# A nanobody against bacterial RuvC

Our starting design was a nanobody modelled against a helix and the neighbouring strands of bacterial RuvC, the crossover junction endodeoxyribonuclease.

Target: MIILGFDPGLTNTGYAVLKKELNQISLIESGLVKPKKGKALSARLFTIFSETSKLIEIFSPNLIVVENVFYGKNVQSAIKLGQAKASIMLSAEKYNIDLVDYSPREIKQSIVGNGSASKEQVAFMVKKIFKLKDEALKSTDVSDAIAVAWCGANRKIK

Starting nanobody: QVQLVESGGGLVQAGGSLRLSCAASGNIPKRYVMGWYRQTPGSQRELVATIYSGNTKYAGNTNYVDSVKGRFTISGDNAKNTVYLQMSSLKPEDTAVYYCNLKSWEGEPITLDNYWGQGTQVTVSS

These structures were computed, so take every effect on binding as a prediction. Numbering runs sequentially along each chain, without an antibody scheme.

The binder's CDR3 lay along the target helix from Glu51 to Phe59. CDR2 covered target Leu27 and Ile28 and reached Phe59, while nearby framework residues met target Ile2, Lys19 and Ile28. Binder Arg31 and Glu108 formed salt bridges with target Glu29 and Lys34, respectively. All the replacements we'll discuss were in the binder.

## The edges of the site

Round one combined Tyr58→Asp, Lys103→Arg and Glu108→Tyr. Tyr58 had rested on target Leu27 and Ile28, Lys103 on Glu57, and Glu108 had paired with Lys34. For this variant, we'd expect binding to be much weaker than the starting design's. No reliable pose emerged. Putting a charge beside hydrophobic side chains may have hurt, but the three effects couldn't be separated.

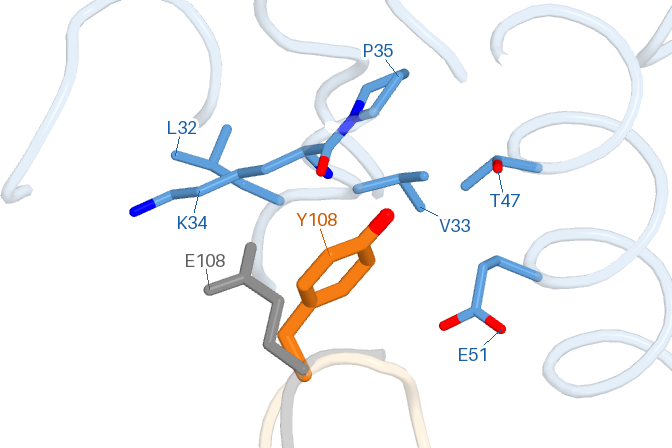
Glu108→Tyr near target Lys34 and Glu51, with the old side chain gray, the new one orange and target residues blue. Each close-up shows one of several predicted models, with close polar atoms joined by dashes; a bond that most other predictions lack is treated as absent in the text.

Round two tried Tyr58→Val and Lys103→Arg, at those same contacts, with Pro109→Tyr, where proline had grazed target Glu51. The predicted effect was far weaker binding. Again the binder had no convincing placement. Arg103 was common to both rounds, which made it a suspect without proving anything.

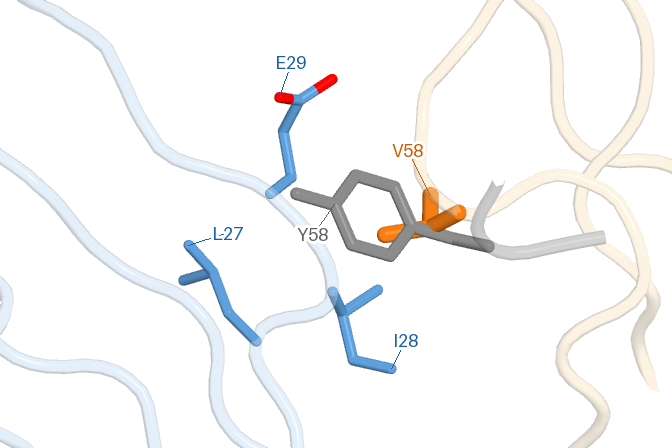
Tyr58→Val beside target Leu27, Ile28 and Glu29.

## Around target Ile28 and Phe59

Round three made just Trp105→Tyr, where tryptophan had leaned on target Ile58 and Phe59. This rendered the binder much more potent in the prediction, and it became the current lead. Tyrosine kept both contacts and added a hydrogen bond to target Glu29. Binder Tyr52 also reached target Ile2, and binder Leu112 reached Lys54. A ring tipped with a hydroxyl apparently suited a hydrophobic patch bordered by a carboxylate.

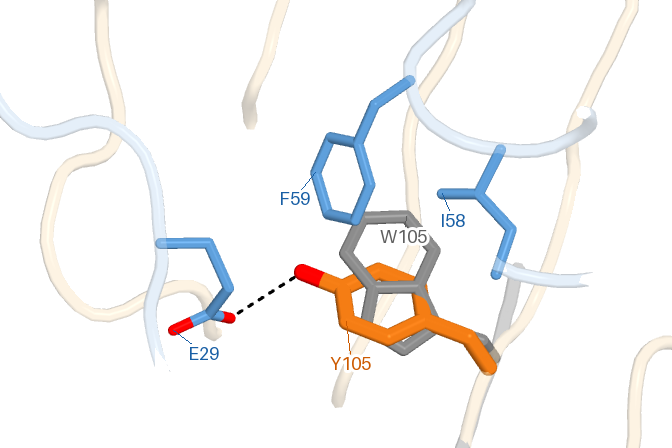
Trp105→Tyr with target Glu29, Ile58 and Phe59.

Round four was Tyr52→Arg, replacing a ring that sat against target Ile2, Ile28 and Phe59. So here was the deal: it was predicted to bind far worse. Arginine touched Ile28 and hydrogen-bonded to its backbone, but left Ile2 and Phe59. Binder Asn61 lost its contact with Ile28, and Tyr105 its bond to Glu29. One new polar bond evidently couldn't repay the lost packing.

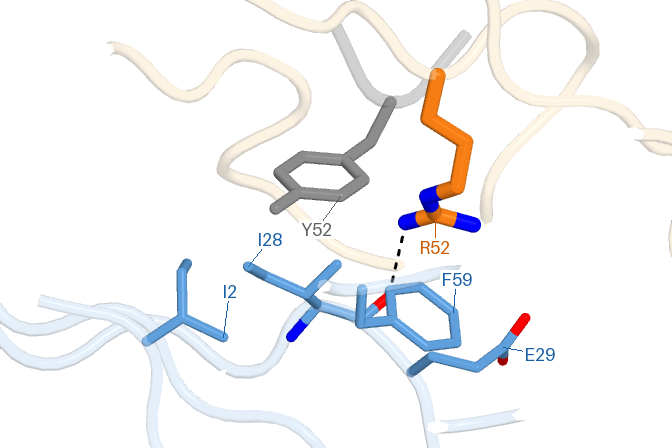
Tyr52→Arg among target Ile2, Ile28, Glu29 and Phe59.

Round five combined Tyr52→Trp in that same cluster, Tyr105→Leu at target Glu29, Ile58 and Phe59, and Pro109→Tyr near Glu51. The predicted consequence was sharply weakened binding. The model offered no trustworthy pose. Leucine couldn't hydrogen-bond to Glu29, and tryptophan may have been too bulky, though neither was tested alone.

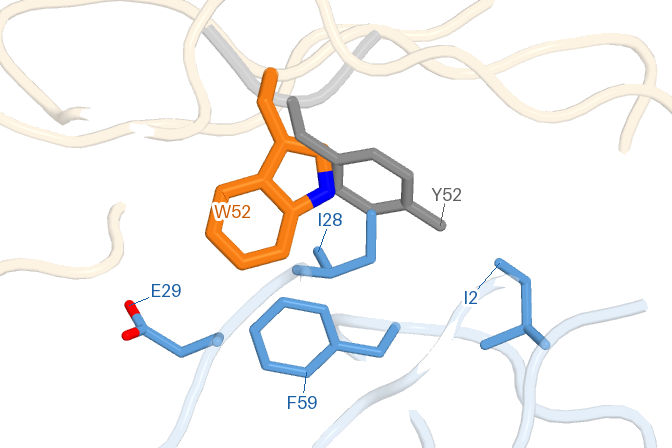
Tyr52→Trp, laid onto the earlier pose, beside target Ile2, Ile28 and Phe59.

Round six brought Tyr52→Asp, again in the cluster, with Lys57→Trp and Tyr58→Phe. Lys57 had brushed target Glu29 and Ser30, while Tyr58 had covered Leu27 through Glu29. As modelled, this was likely a major setback. The pose was uncertain, and a carboxylate among hydrophobic side chains seemed a plausible cause.

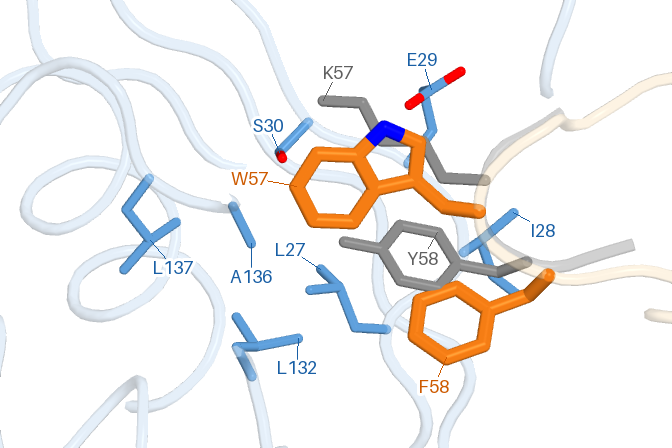
Tyr58→Phe and Lys57→Trp, laid onto the earlier pose, near target Leu27, Ile28, Glu29 and Ser30.

## The strand and the helix face

Round seven made Lys57→His and Tyr58→Arg along that strand, plus Leu112→Ile, where leucine had lain against target Lys54, Glu57 and Ile58. We'd expect this variant to bind more weakly than the current lead. Ile112 kept those partners and His57 met target Leu27 and Glu29, but Arg58 found no lasting contact, and binder Lys103 left target Glu57. Those losses may have outweighed the histidine's gain.

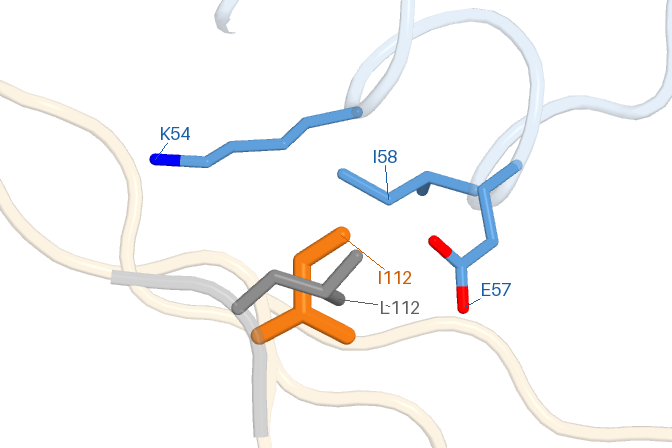
Leu112→Ile against target Lys54, Glu57 and Ile58.

Round eight replaced the same strand and helix contacts with Lys57→Asn, Tyr58→Ser and Leu112→Tyr. The predicted effect was stronger binding, and all three entered the current lead. Ser58 touched target Ile28 and hydrogen-bonded to the Leu27 backbone, while Asn57 only skimmed Leu27 and Leu132. Tyr112 preserved the helix packing and added a hydrogen bond to target Glu57, and binder Lys103 reached Ile58. Either new hydroxyl could have helped.

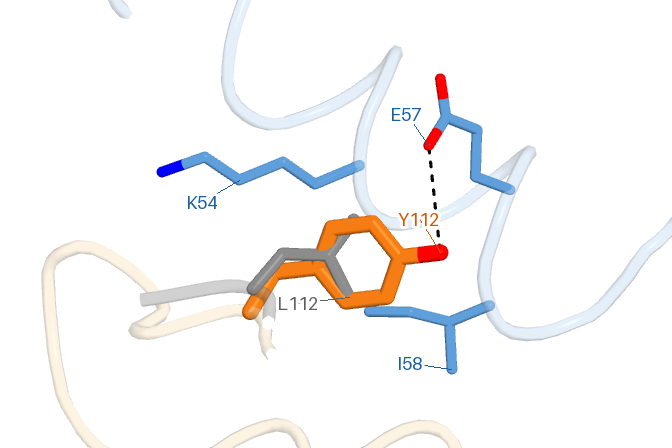
Leu112→Tyr against target Lys54, Glu57 and Ile58.

Round nine tested Tyr52→Val alone, at target Ile2, Ile28 and Phe59. It rendered the modelled binder far less potent. Valine scarcely reached even Ile28, and a new hydrogen bond from binder Thr56 to target Glu29 didn't compensate. Being hydrophobic was apparently insufficient without the size to span the cluster.

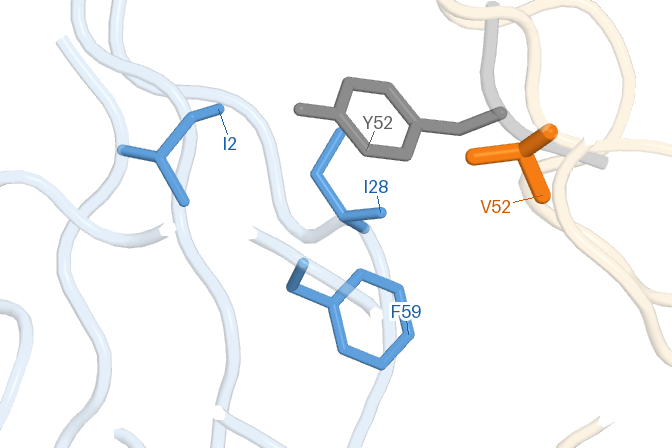
Tyr52→Val with target Ile2, Ile28 and Phe59.

Round ten combined Tyr52→Asp in the cluster, Ser58→Asp at target Leu27 and Ile28, and Lys103→Tyr at Glu57 and Ile58. Here the prediction was that it bound much worse. No dependable pose appeared. Adding negative charge and removing a lysine, on a surface bearing target Glu29 and Glu57, may have been unfavorable.

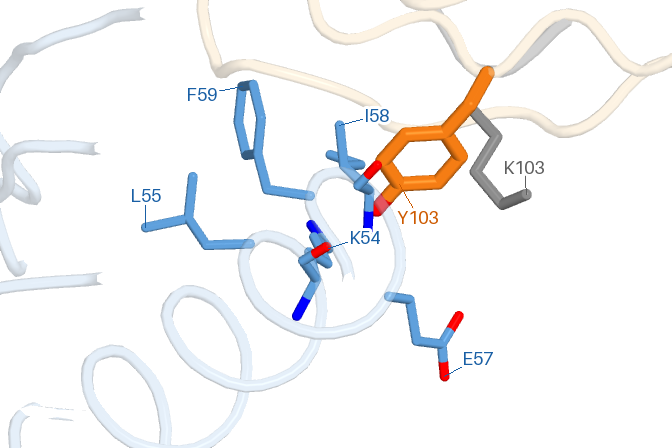
Lys103→Tyr, laid onto the earlier pose, near target Glu57 and Ile58.

Round eleven made Lys103→Leu, Tyr105→Asp and Tyr112→Trp. All three old residues had touched target Ile58, and the tyrosines had bonded to Glu29 and Glu57, respectively. The expected consequence was greatly weakened binding. The binder couldn't be placed with confidence. Both hydroxyls were gone, and Asp105 might have repelled target Glu29.

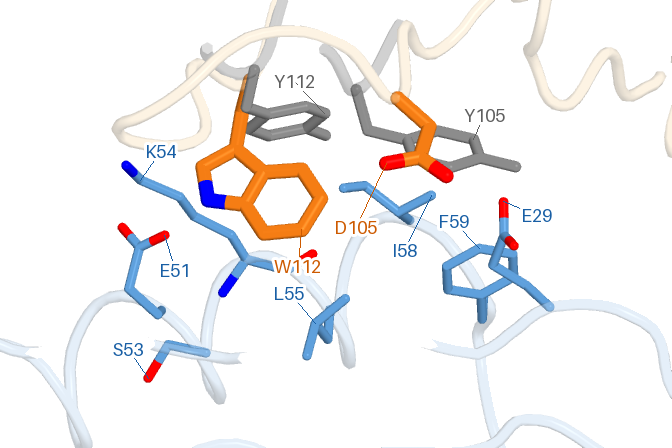
Tyr112→Trp and Tyr105→Asp, laid onto the earlier pose, near target Glu29, Lys54, Ile58 and Phe59.

## The rim and target Lys34

Round twelve tried Asn57→Ser, Ser104→Gly and Glu108→Asp. Asn57 had glanced off target Leu27 and Leu132, Ser104 off Ile58, and Glu108 had paired with Lys34. This was predicted to be a wash, so the current lead stayed. Asp108 kept the salt bridge, while the other two made no steady contact. Presumably little of value had changed.

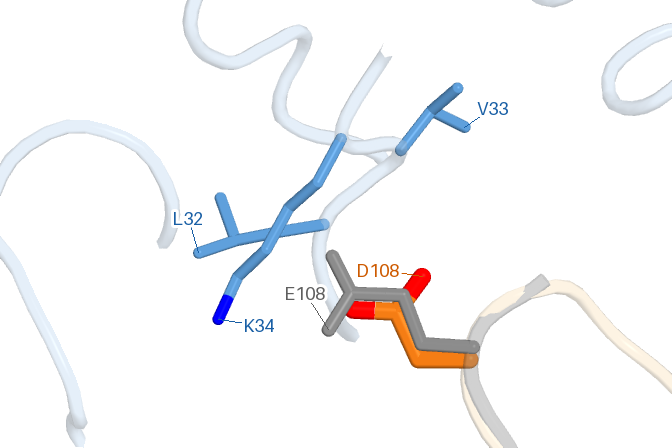
Glu108→Asp beside target Leu32, Val33 and Lys34.

Round thirteen combined Ser53→Asn, Asn55→Gly and Gly107→Pro. Of the old residues, only Asn55 had even a faint contact, with target Glu29. We'd expect binding stronger than the current lead's, and this variant took over. Asn53 stayed clear of the target, Gly55 brushed Glu29, and Pro107 grazed Tyr15 and Leu32.

Elsewhere, binder Asn63 bonded to the backbone of target Met1. Binder Ile110 gained packing against Tyr15 and Glu51 but lost its backbone bond to Lys54. The replacements' own contacts explained little; altered loop shape or stiffness was one possibility.

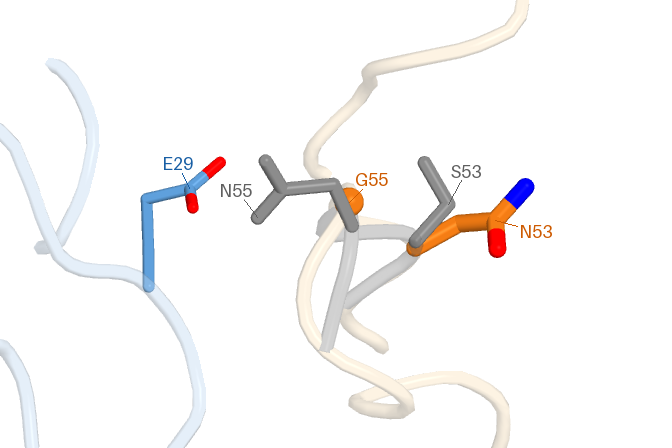
Asn55→Gly and Ser53→Asn, shown with target Glu29.

Round fourteen was Glu108→Asn, at a residue now salt-bridged to target Lys34 and Lys138. The computed effect was neither stronger nor weaker binding, and Glu108 was retained. Asparagine lost both bridges and only just reached Lys34. Those charge pairs seemed to contribute little, perhaps because water competed for them.

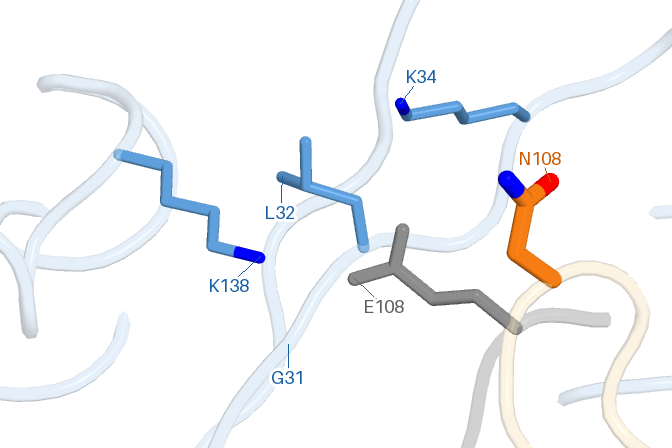
Glu108→Asn near target Lys34 and Lys138.

## Across the hydrophobic face

Round fifteen made Tyr52→Lys, Thr56→Asn and Tyr112→Met. Tyr52 had by now added a bond to the target's Phe59 backbone, Thr56 had skimmed Leu27 and Ile28, and Tyr112 had held Lys54, Glu57 and Ile58. The replacements rendered the binder less potent, as modelled. Lys52 kept only Ile28, bonding to its backbone, and Asn56 lost touch. Met112 gave up Lys54 and the bond to Glu57. Smaller contacts came and went elsewhere, but losing two rings probably mattered more.

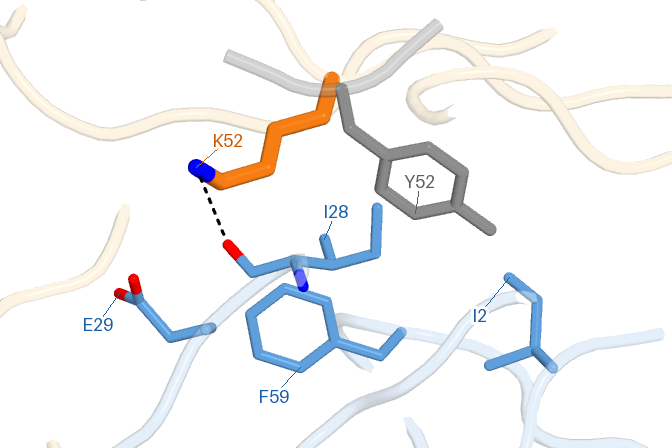
Tyr52→Lys among target Ile2, Ile28, Glu29 and Phe59.

Round sixteen paired Tyr52→Leu and Tyr112→Arg, at those same sites, with Ile110→Thr. Ile110 had nestled against target Tyr15, Glu51, Lys54 and Leu55. Here was the deal with this variant: it was predicted to bind far worse. The pose shifted, Leu52 retained only target Phe59, and neither Thr110 nor Arg112 held a contact. CDR3 had apparently lost much of its grip on the helix.

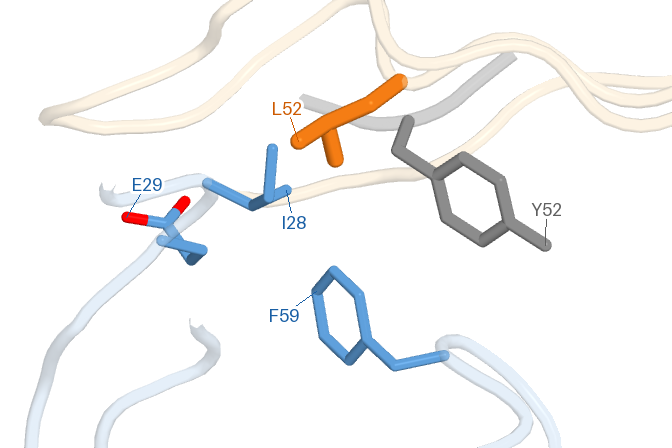
Tyr52→Leu, with the old binder laid onto the new pose, near target Ile28, Glu29 and Phe59.

Round seventeen made Lys103→Gly, Tyr105→Phe and Tyr112→Leu. Lys103 had touched target Glu57 and Ile58, while the tyrosines had packed on the helix and bonded to Glu29 and Glu57. The computed consequence was severely weakened binding. Gly103 made no stable contact. Phe105 and Leu112 still lay against the helix, but both glutamate bonds vanished, and binder Tyr52 lost target Ile2. Packing alone seemed insufficient, although the missing lysine could also have mattered.

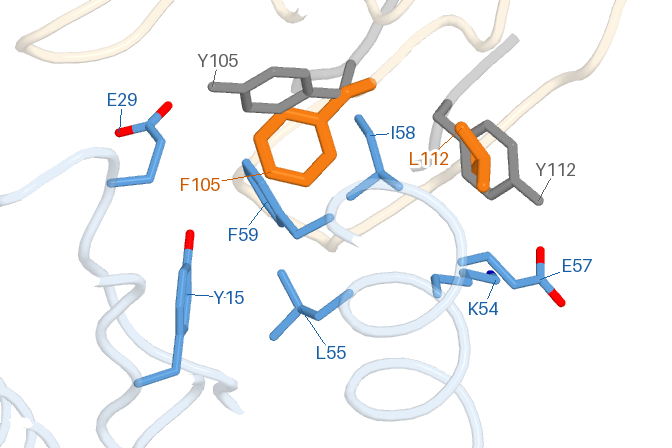
Tyr105→Phe and Tyr112→Leu near target Glu29, Lys54, Glu57, Ile58 and Phe59.

## What this surface asks of a binder

The best design came from round thirteen. It carried Ser53→Asn, Asn55→Gly, Lys57→Asn, Tyr58→Ser, Trp105→Tyr, Gly107→Pro and Leu112→Tyr, and was predicted to bind far better than the start, with a confidently modelled interface.

Final nanobody: QVQLVESGGGLVQAGGSLRLSCAASGNIPKRYVMGWYRQTPGSQRELVATIYNGGTNSAGNTNYVDSVKGRFTISGDNAKNTVYLQMSSLKPEDTAVYYCNLKSYEPEPITYDNYWGQGTQVTVSS

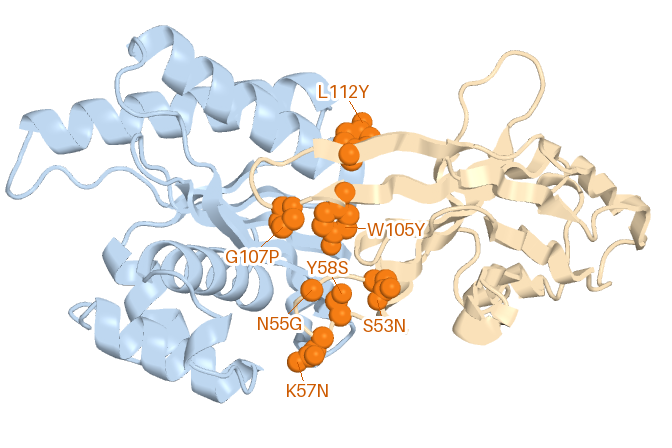
The final complex, with the target pale blue, the binder pale orange and side chains differing from the start as orange spheres.

The predictions favored rings that covered hydrophobic surface while hydrogen-bonding at its border. Binder Tyr52 spanned target Ile2, Ile28 and Phe59; Tyr105 covered Ile58 and Phe59 while bonding to Glu29; and Tyr112 lay along the helix and bonded to Glu57. The single replacements supported the first two most directly.

With evidence only from combined replacements, the predictions also favored hydrophobic Ile110 against target Tyr15 and Leu55, Lys103 beside target Glu57 and Ile58, and a small serine at binder position 58. Binder position 108 tolerated losing its charge. The predictions argued against shrinking or charging binder position 52, placing aspartates on the central face, and giving up the tyrosine hydroxyls that met the target's glutamates.